# A nanobody against a DUF424 protein, question by question

The target is a DUF424 domain-containing protein, or possibly one domain of it. The site in question spans several strands, a short helical stretch and neighbouring loops, mixing hydrophobic patches with polar and acidic side chains.

Target sequence: MFSYNLFEQGSDRMLAVCDDDIIGKSFGTGDIEITVSEFYAGKKTGEKEILDIARRSTIINAVGNRIVNLLIKNGLVESSSVLDIGGVKHAQVVST

Starting nanobody: EVQLVESGGGLVQAGGSLRLSCVASGIILATNLLAWYRQPPGNERDWVATIIRKLKIYADSVKGRFTVSRDNAKNTLYLQMNSLEPEDTATYYCWDEDNAIWGQGTLVTVSS

A model of the two together, with the target as the first chain:
């Protein structure tokens, strides 16, 4: 299961998505840290629906090993653009 | 050296306003996803606002009171905070998503 929020303004549709089991956790230390905050905490969904949403989004912000790997497998995220922060994968995709 | 430096914090009475700045050096903020977070005393870091392109997003607790903005010419992220409440007391941090880095923080204290 995944947790997500959608944000829309003008021509942008932003998907903020995380693995549902990491909400509220922080990863990394010091200056290099990510918090899985309210920004990601929203509706719950599965693989099929989240992929459909991601394909329609102009901006994807993902945190979590399961969601990031899913997006890579489906060609939505390049593996070279993925950050590993304290054992959790993070990726952002910005489309024109 | 790559740095984000927040400024503009201070002591303000309830109902007041402050404008925070986050100036980047060693990196360019231009198109990055930028955010403000805050850490109240003794609590976890909470999301406040995010800006990417023209999209501006706010946590429910600050909607209508806070405005995030960016001046690319000055390589600076701003947070305009109006109608401040004692519950807004926190250390405020800027976050650059693209480089996964935090600023050092600036303390905002709102007294009643």
């Amino acid at each position: 299961m995944f947790s997500y929020n959608l944000f829309e303004q003008g021509s942008d549709r932003m998907l903020a998505v995380c693995d549902d089991d990491i909400i509220g956790k922080s990863f990394g230390t010091g200056d290099i840290e990510i918090t899985v905050s309210e920004f990601y905490a929203g509706k719950k969904t599965g693989e099929k629906e989240i992929l459909d949403i991601a394909r329609r989004s102009t901006i994807i912000n993902a945190v979590g090993n399961r969601i990031v790997n899913l997006l890579i497998k489906n060609g939505l995220v390049e593996s070279s653009s993925v950050l590993d922060i304290g054992g959790v994968k993070h990726a952002q995709v910005v489309s024109t | 050296e790559v740095q984000l430096v927040e400024s503009g914090g201070g002591l303000v009475q309830a109902g007041g306003s402050l404008r925070l700045s986050c100036v980047a050096s060693g990196i360019i903020l231009a198109t990055n996803l930028l955010a403000w977070y805050r850490q109240p005393p003794g609590n976890e870091r909470d999301w406040v606002a995010t800006i990417i392109r023209k999209l501006k997003i706010y946590a429910d607790s600050v909607k209508g009171r806070f405005t995030v903005s960016r001046d690319n010419a000055k390589n600076t992220l701003y947070l305009q905070m109006n109608s401040l409440e004692p519950e807004d007391t926190a250390t405020y941090y800027c976050w650059d998503e693209d480089n996964a880095i935090w600023g050092q923080g600036t303390l905002v204290t709102v007294s009643s």

Every structure and binding effect here is computed rather than measured. Residues are numbered sequentially along each chain, without an antibody numbering scheme.

At the start, the nanobody's CDR2 loop lies against target Phe7, Gln9, Asp12, Met14 and Ile59. CDR3 reaches target Glu33, Asn61, His90 and Gln92, CDR1 contributes its Leu33, and the framework meets the target between Asp31 and Phe39. Each trial mutates the running best, initially this design, and is compared with it.

## CDR2 and neighbouring CDR1

Good or bad for binding: L55N, K56S and A59K together? Bad, by prediction. In CDR2, Leu55 rests against target Phe7, Gln9 and Met14, the Lys56 backbone hydrogen-bonds to target Gln9, and Ala59 grazes target Glu38. The variant has no reliable pose to inspect. A polar asparagine plausibly suits the hydrophobic patch less well than leucine, but the three effects cannot be separated.

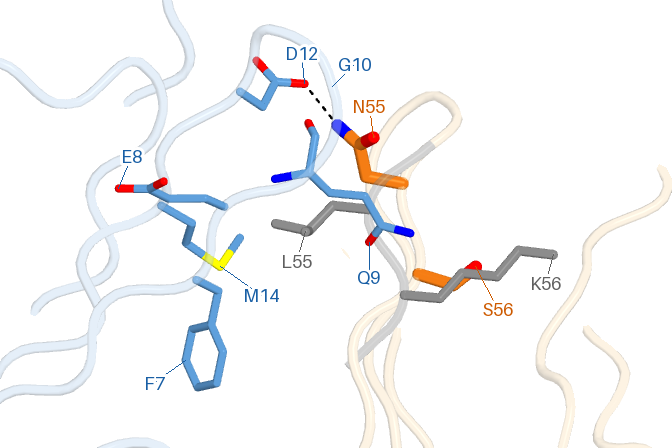
L55N and K56S near target Phe7, Gln9 and Met14, with old side chains gray, new ones orange and target residues blue. In every panel, a dashed line is a polar contact in that particular model; only those that persist from model to model count as bonds in the text.

Briefly, what is the expected effect of T31N on binding? Essentially none. This CDR1 position makes no lasting contact with the target as either threonine or asparagine, so there is probably little for the swap to alter. The starting design stays.

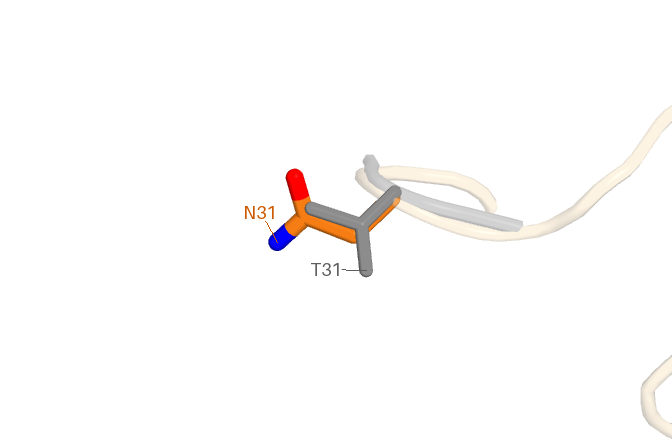
T31N, with no target residue close enough to be drawn.

Does R53A give better affinity than the running best has? No, poorer predicted affinity. In CDR2, Arg53 lies against target Asp12, forms a salt bridge with it and hydrogen-bonds to the backbone of target Ser95. Alanine keeps only a faint touch on Asp12. The arginine's reach and positive charge seem well matched to this acidic spot.

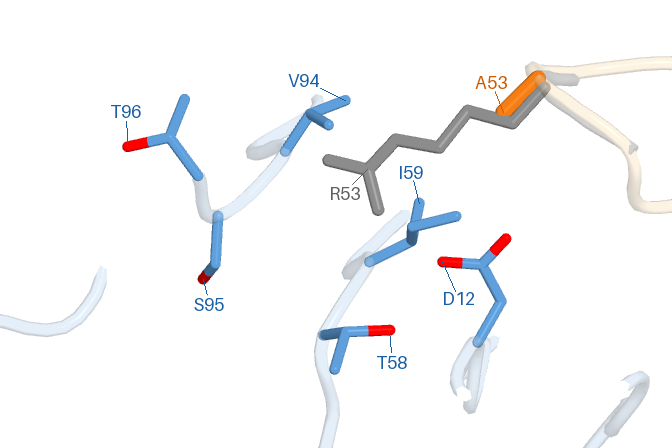
R53A with target Asp12, Ile59 and Ser95.

## The surface facing target Glu33 to Phe39

What is your verdict on T50S: tighter, looser or the same binding? About the same, as modelled. Thr50 in CDR2 sits against target Phe39, which serine, lacking a methyl group, hardly reaches. The salt bridge from binder Arg45 to target Glu33 also goes, as does the backbone hydrogen bond from binder Lys54 to target Gln9. These contacts appear dispensable, but with no gain, Thr50 stays.

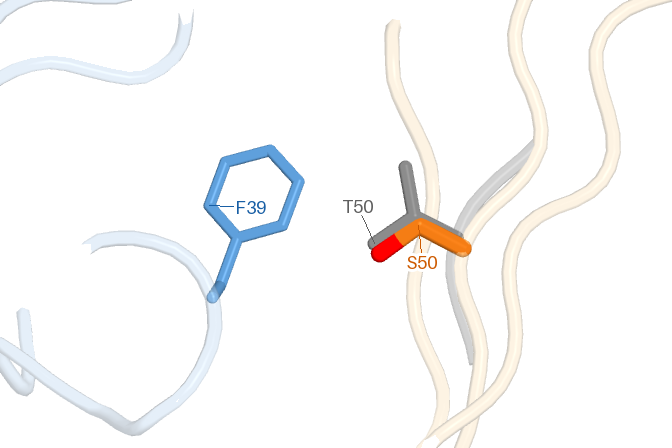
T50S beside target Phe39.

Is W95K good or bad for binding? Predicted to be bad. Trp95 in CDR3 leans on target Glu33. Lysine might seem a natural partner for that acid, yet it forms no salt bridge and only skims target Glu33, Ile34 and Thr35. Binder Glu97 also trades its packing and side-chain hydrogen bond with target His90 for a backbone bond. A broad ring apparently serves better here than a flexible charge.

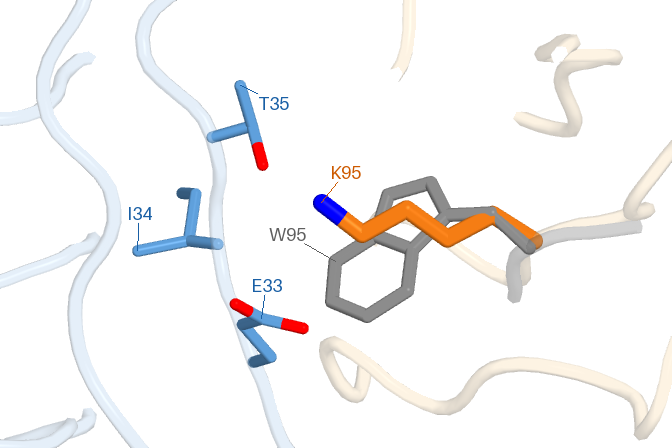
W95K with target Glu33, Ile34 and Thr35.

## CDR2 over target Phe7 and Ile59

What effect would you expect from I52L, R53P and I57H together? They are expected to diminish binding greatly. Before the change, binder Ile52 contacts target Ile59, Arg53 pairs with target Asp12, and Ile57 meets target Phe7. Afterwards, no dependable pose emerges. Proline cannot make the salt bridge and may distort the loop, though the other mutations could also contribute.

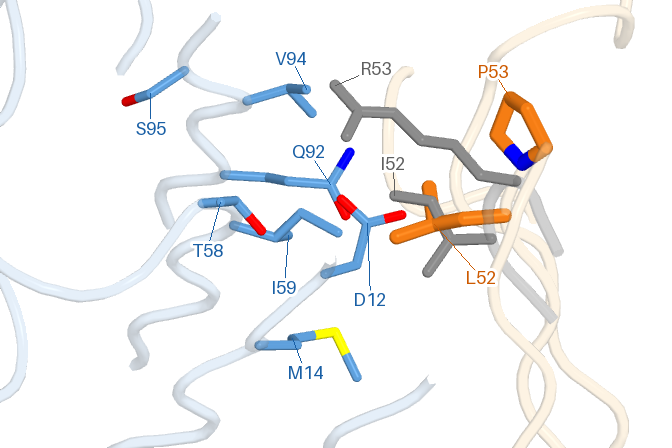
I52L and R53P near target Asp12, Met14, Ile59 and Ser95.

Does I57P improve on the affinity of the running best? Yes, predicted affinity is far better, and this becomes the running best. Proline contacts target Phe7 as isoleucine does, so look at the neighbours. Binder Trp47 gains packing with target Phe7, Ile52 with target Met14, and Leu55 with target Asp12. Meanwhile, binder Leu33 leaves target Met14, and Lys54 loses its backbone bond to target Gln9. Proline restricts the backbone, which may hold CDR2 in a shape that fits this surface.

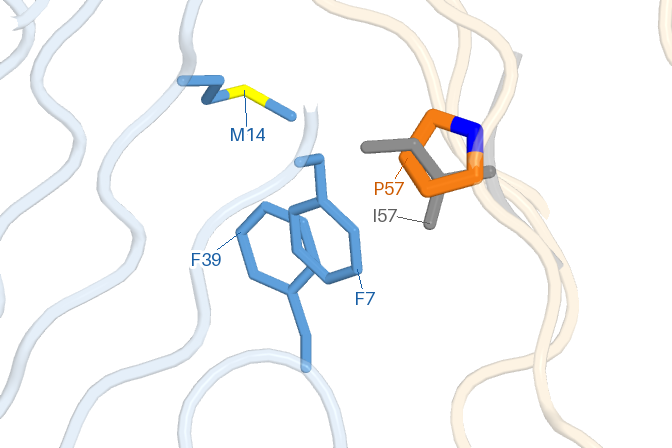
I57P with target Phe7, Met14 and Phe39.

## CDR3 beside target Gln92

Tighter, looser or the same binding with D98N? Much the same, by computation. Aspartate and asparagine are similar in shape, and both hydrogen-bond to target Gln92, so the negative charge seems unnecessary. Binder Trp47 loses its contact with target Phe7 at no evident cost. The mutation is not kept.

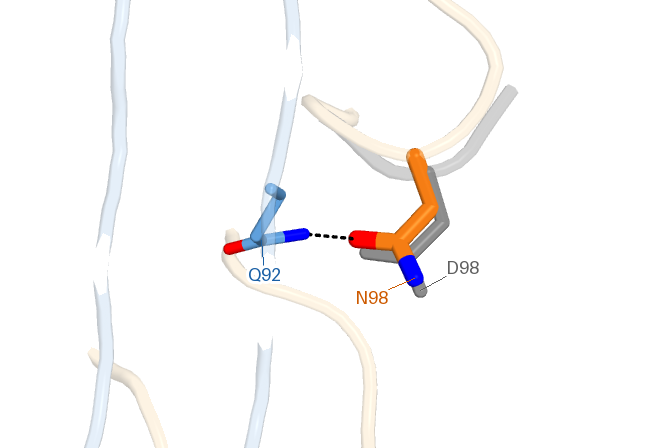
D98N beside target Gln92.

Good or bad for binding: D98R? Good, the prediction says, and it joins I57P in the running best. Arginine gives up the bond to target Gln92 and merely brushes target Leu83. However, binder Glu97 now packs against and hydrogen-bonds to Gln92, releasing target Asn61, while binder Trp95 gains a hydrogen bond to the backbone of target Glu33. The benefit may therefore come indirectly, from CDR3 settling differently.

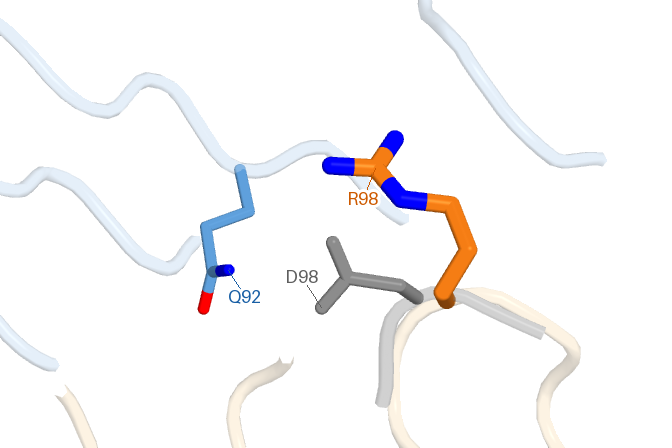
D98R beside target Gln92.

## Across the binding loops

What should P57D do to binding? It is expected to diminish binding sharply. Aspartate still contacts target Phe7, but places a charge against a nonpolar ring and frees the backbone. Among other shifts, binder Leu55 loses target Asp12, while Leu33 regains target Met14 and Lys54 its bond to target Gln9. These reverse changes seen with I57P, supporting the idea that proline organizes the loop.

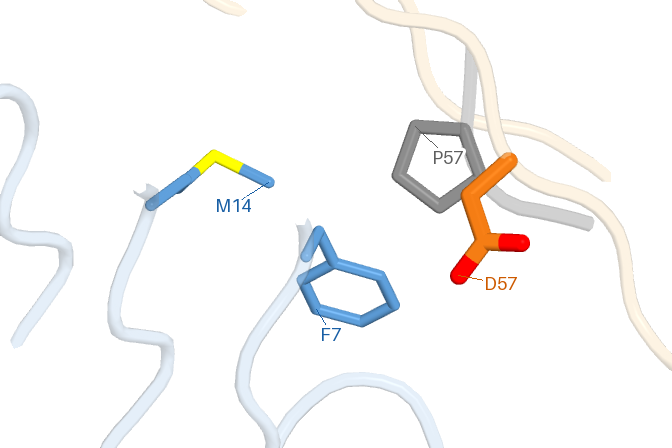
P57D with target Phe7 and Met14.

Do P57L, E97L and R98Q together give better affinity than the running best has? No, far poorer modelled affinity, with no trustworthy pose. The binder loses its proline against target Phe7, and leucine cannot reproduce the hydrogen bonds from Glu97 to target His90 and Gln92. Arg98, only lightly touching target Leu83, goes too. Any of these losses could matter.

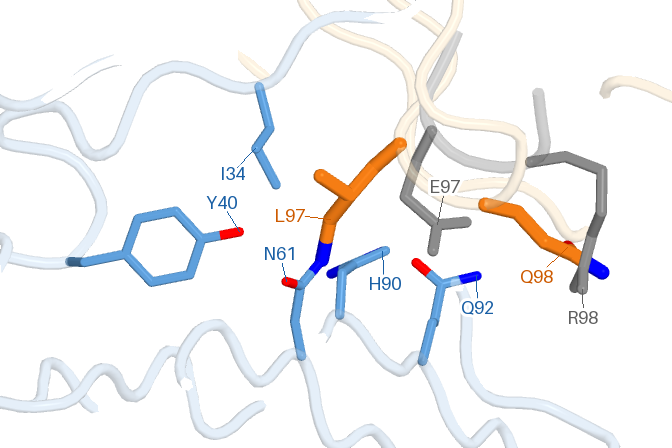
E97L and R98Q near target Asn61, His90 and Gln92.

Your verdict on R53Y, L55F and E97V: tighter, looser or the same? Predicted to be far looser. The variant cannot be placed with confidence, so we can only reason from chemistry. Tyrosine lacks the charge that pairs Arg53 with target Asp12. Phenylalanine may crowd the space Leu55 fills between target Phe7 and Met14, and valine's side chain cannot hydrogen-bond to target His90 or Gln92. The trial singles out none of them.

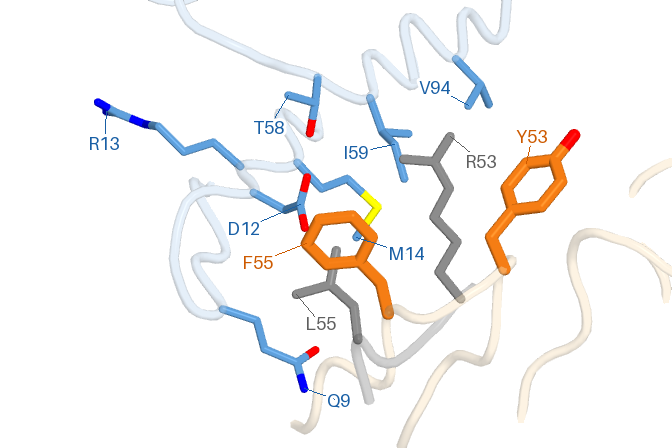
L55F and R53Y near target Gln9, Asp12, Met14 and Ile59.

Are T31N, E97D and A100V together good or bad for binding? Good, as computed, and all three enter the running best. Asn31 still makes no lasting contact. In CDR3, the shorter Asp97 keeps its packing and bond with target His90 and exchanges target Gln92 for Asn61. Val100, like alanine, contacts target Ile85, but loses a backbone bond with target Glu33. Binder Trp95 also loses its bond to that glutamate, and Trp102 loses its packing there and its backbone bond with target Asp31.

Valine's larger hydrophobic surface or aspartate's fit may outweigh those losses. T31N is neutral alone in the starting design, which makes it a less likely cause, but no single mutation can claim the gain.

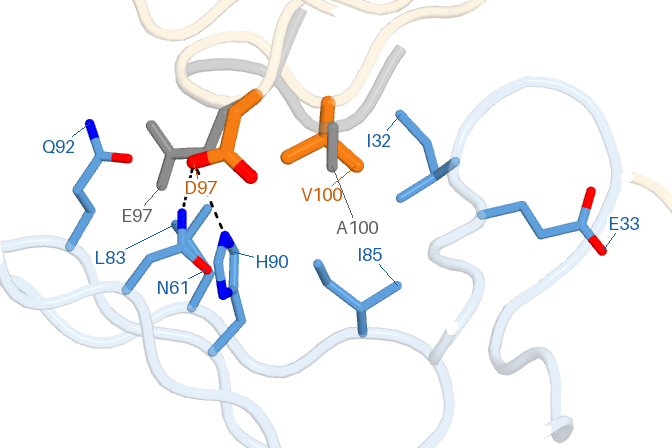
E97D and A100V with target Glu33, Asn61, Ile85, His90 and Gln92.

What effect on binding do you expect from L55I? The prediction is next to none, so Leu55 stays. Isoleucine keeps contact with target Phe7, Asp12 and Met14 while giving up Glu8 and Gln9. Covering the hydrophobic patch seems to matter more than where the side chain branches.

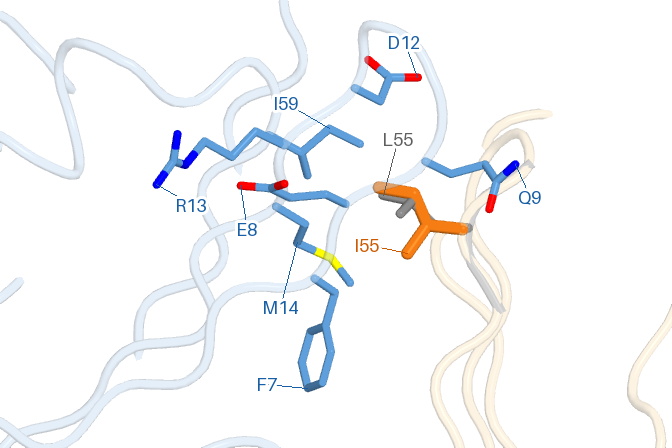
L55I with target Phe7, Glu8, Gln9, Asp12 and Met14.

Do L55P, D97E and R98S together beat the running best in affinity? No, computed affinity is much poorer, and the pose is uncertain. Proline may bend CDR2 and leave target Phe7 and Met14 less covered. Glutamate lengthens the side chain bonded to target Asn61 and His90, although earlier designs accommodate it. Serine removes the arginine near target Leu83. How the damage divides among them is unknown.

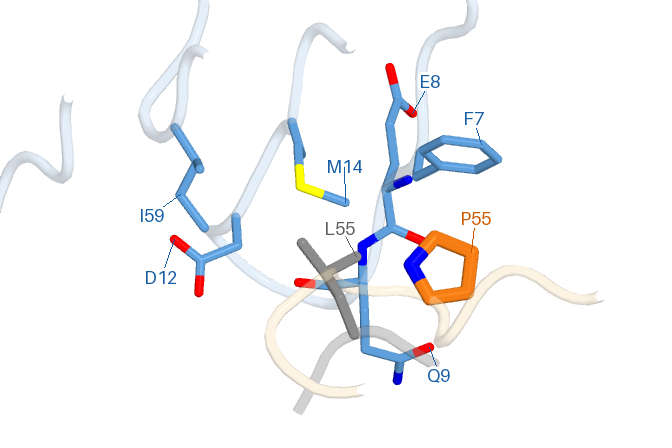
L55P, with the variant laid onto the earlier design's pose, near target Phe7, Gln9, Asp12 and Met14.

## Beside target Gln9 and Ile85

Does K54M make binding tighter, looser or the same? About the same in the model, and it is not kept. Lysine and methionine both just graze target Gln9, suggesting that charge matters little at this CDR2 position. Binder Leu33 shifts from target Gln92 to Phe39 without evident consequence.

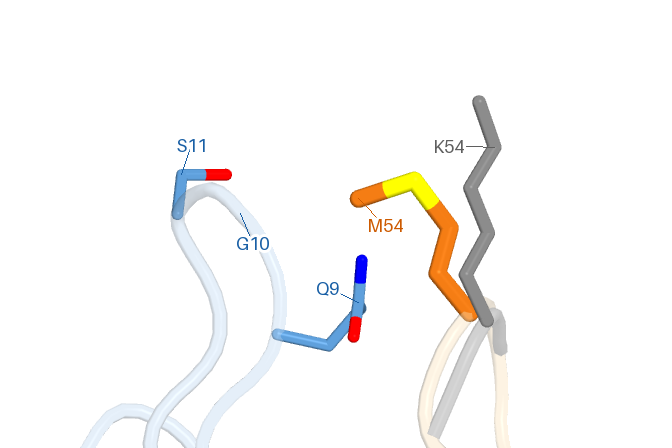
K54M beside target Gln9, Gly10 and Ser11.

Good or bad for binding: V100I? Neither, by prediction, so Val100 stays. The longer CDR3 side chain keeps target Ile85 and also reaches target Ile32 and Leu83. That looks like a good hydrophobic match, and the contacts do not explain why it brings no gain.

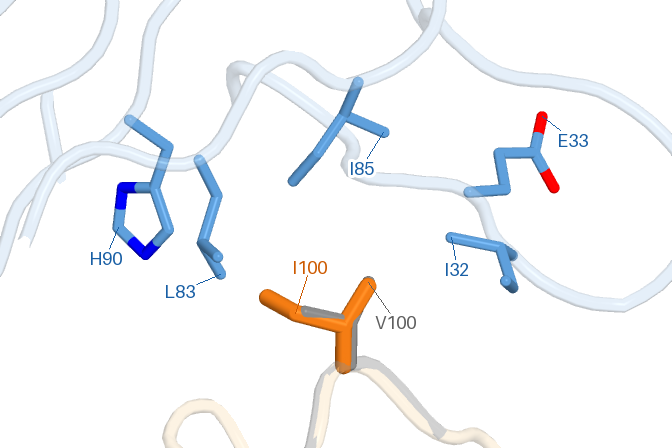
V100I with target Ile32, Leu83 and Ile85.

## The whole interface

The best design overall carries T31N, I57P, E97D, D98R and A100V. It is predicted to bind far better than the starting nanobody, and its interface is modelled with confidence.

Final sequence: EVQLVESGGGLVQAGGSLRLSCVASGIILANNLLAWYRQPPGNERDWVATIIRKLKPYADSVKGRFTVSRDNAKNTLYLQMNSLEPEDTATYYCWDDRNVIWGQGTLVTVSS

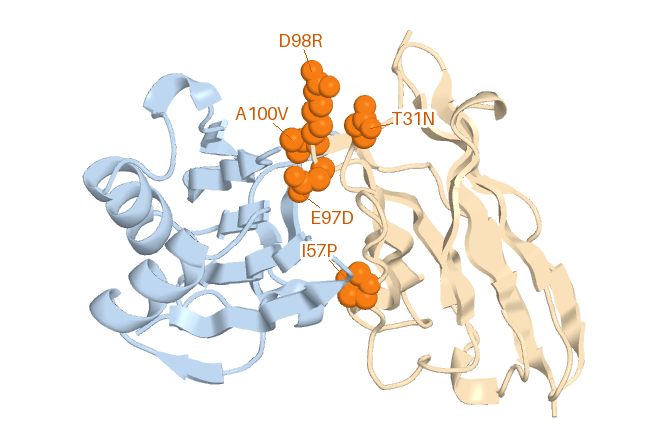
The final complex, with the target pale blue, the binder pale orange and side chains that differ from the start as orange spheres.

So what does this target want from a binder? In CDR2, the predictions favor proline at 57 against target Phe7, an aliphatic leucine or isoleucine at 55 over target Phe7 and Met14, and arginine at 53 to pair with target Asp12. In CDR3, they favor tryptophan at 95 against target Glu33 and arginine at 98, whose benefit seems indirect. The best combination also has a short acid at 97, bonding to target Asn61 and His90, and a branched hydrophobic residue at 100 against target Ile85. Binder positions 31, 50 and 54 tolerate the swaps tried.

The predictions argue against alanine at 53, lysine at 95 and aspartate at 57. They also disfavor combinations that put asparagine, phenylalanine or proline at 55, or a hydrophobic residue at 97, though those mutations are never tested alone. Above all, they favor a constrained CDR2 with nonpolar side chains facing the target's hydrophobic patch.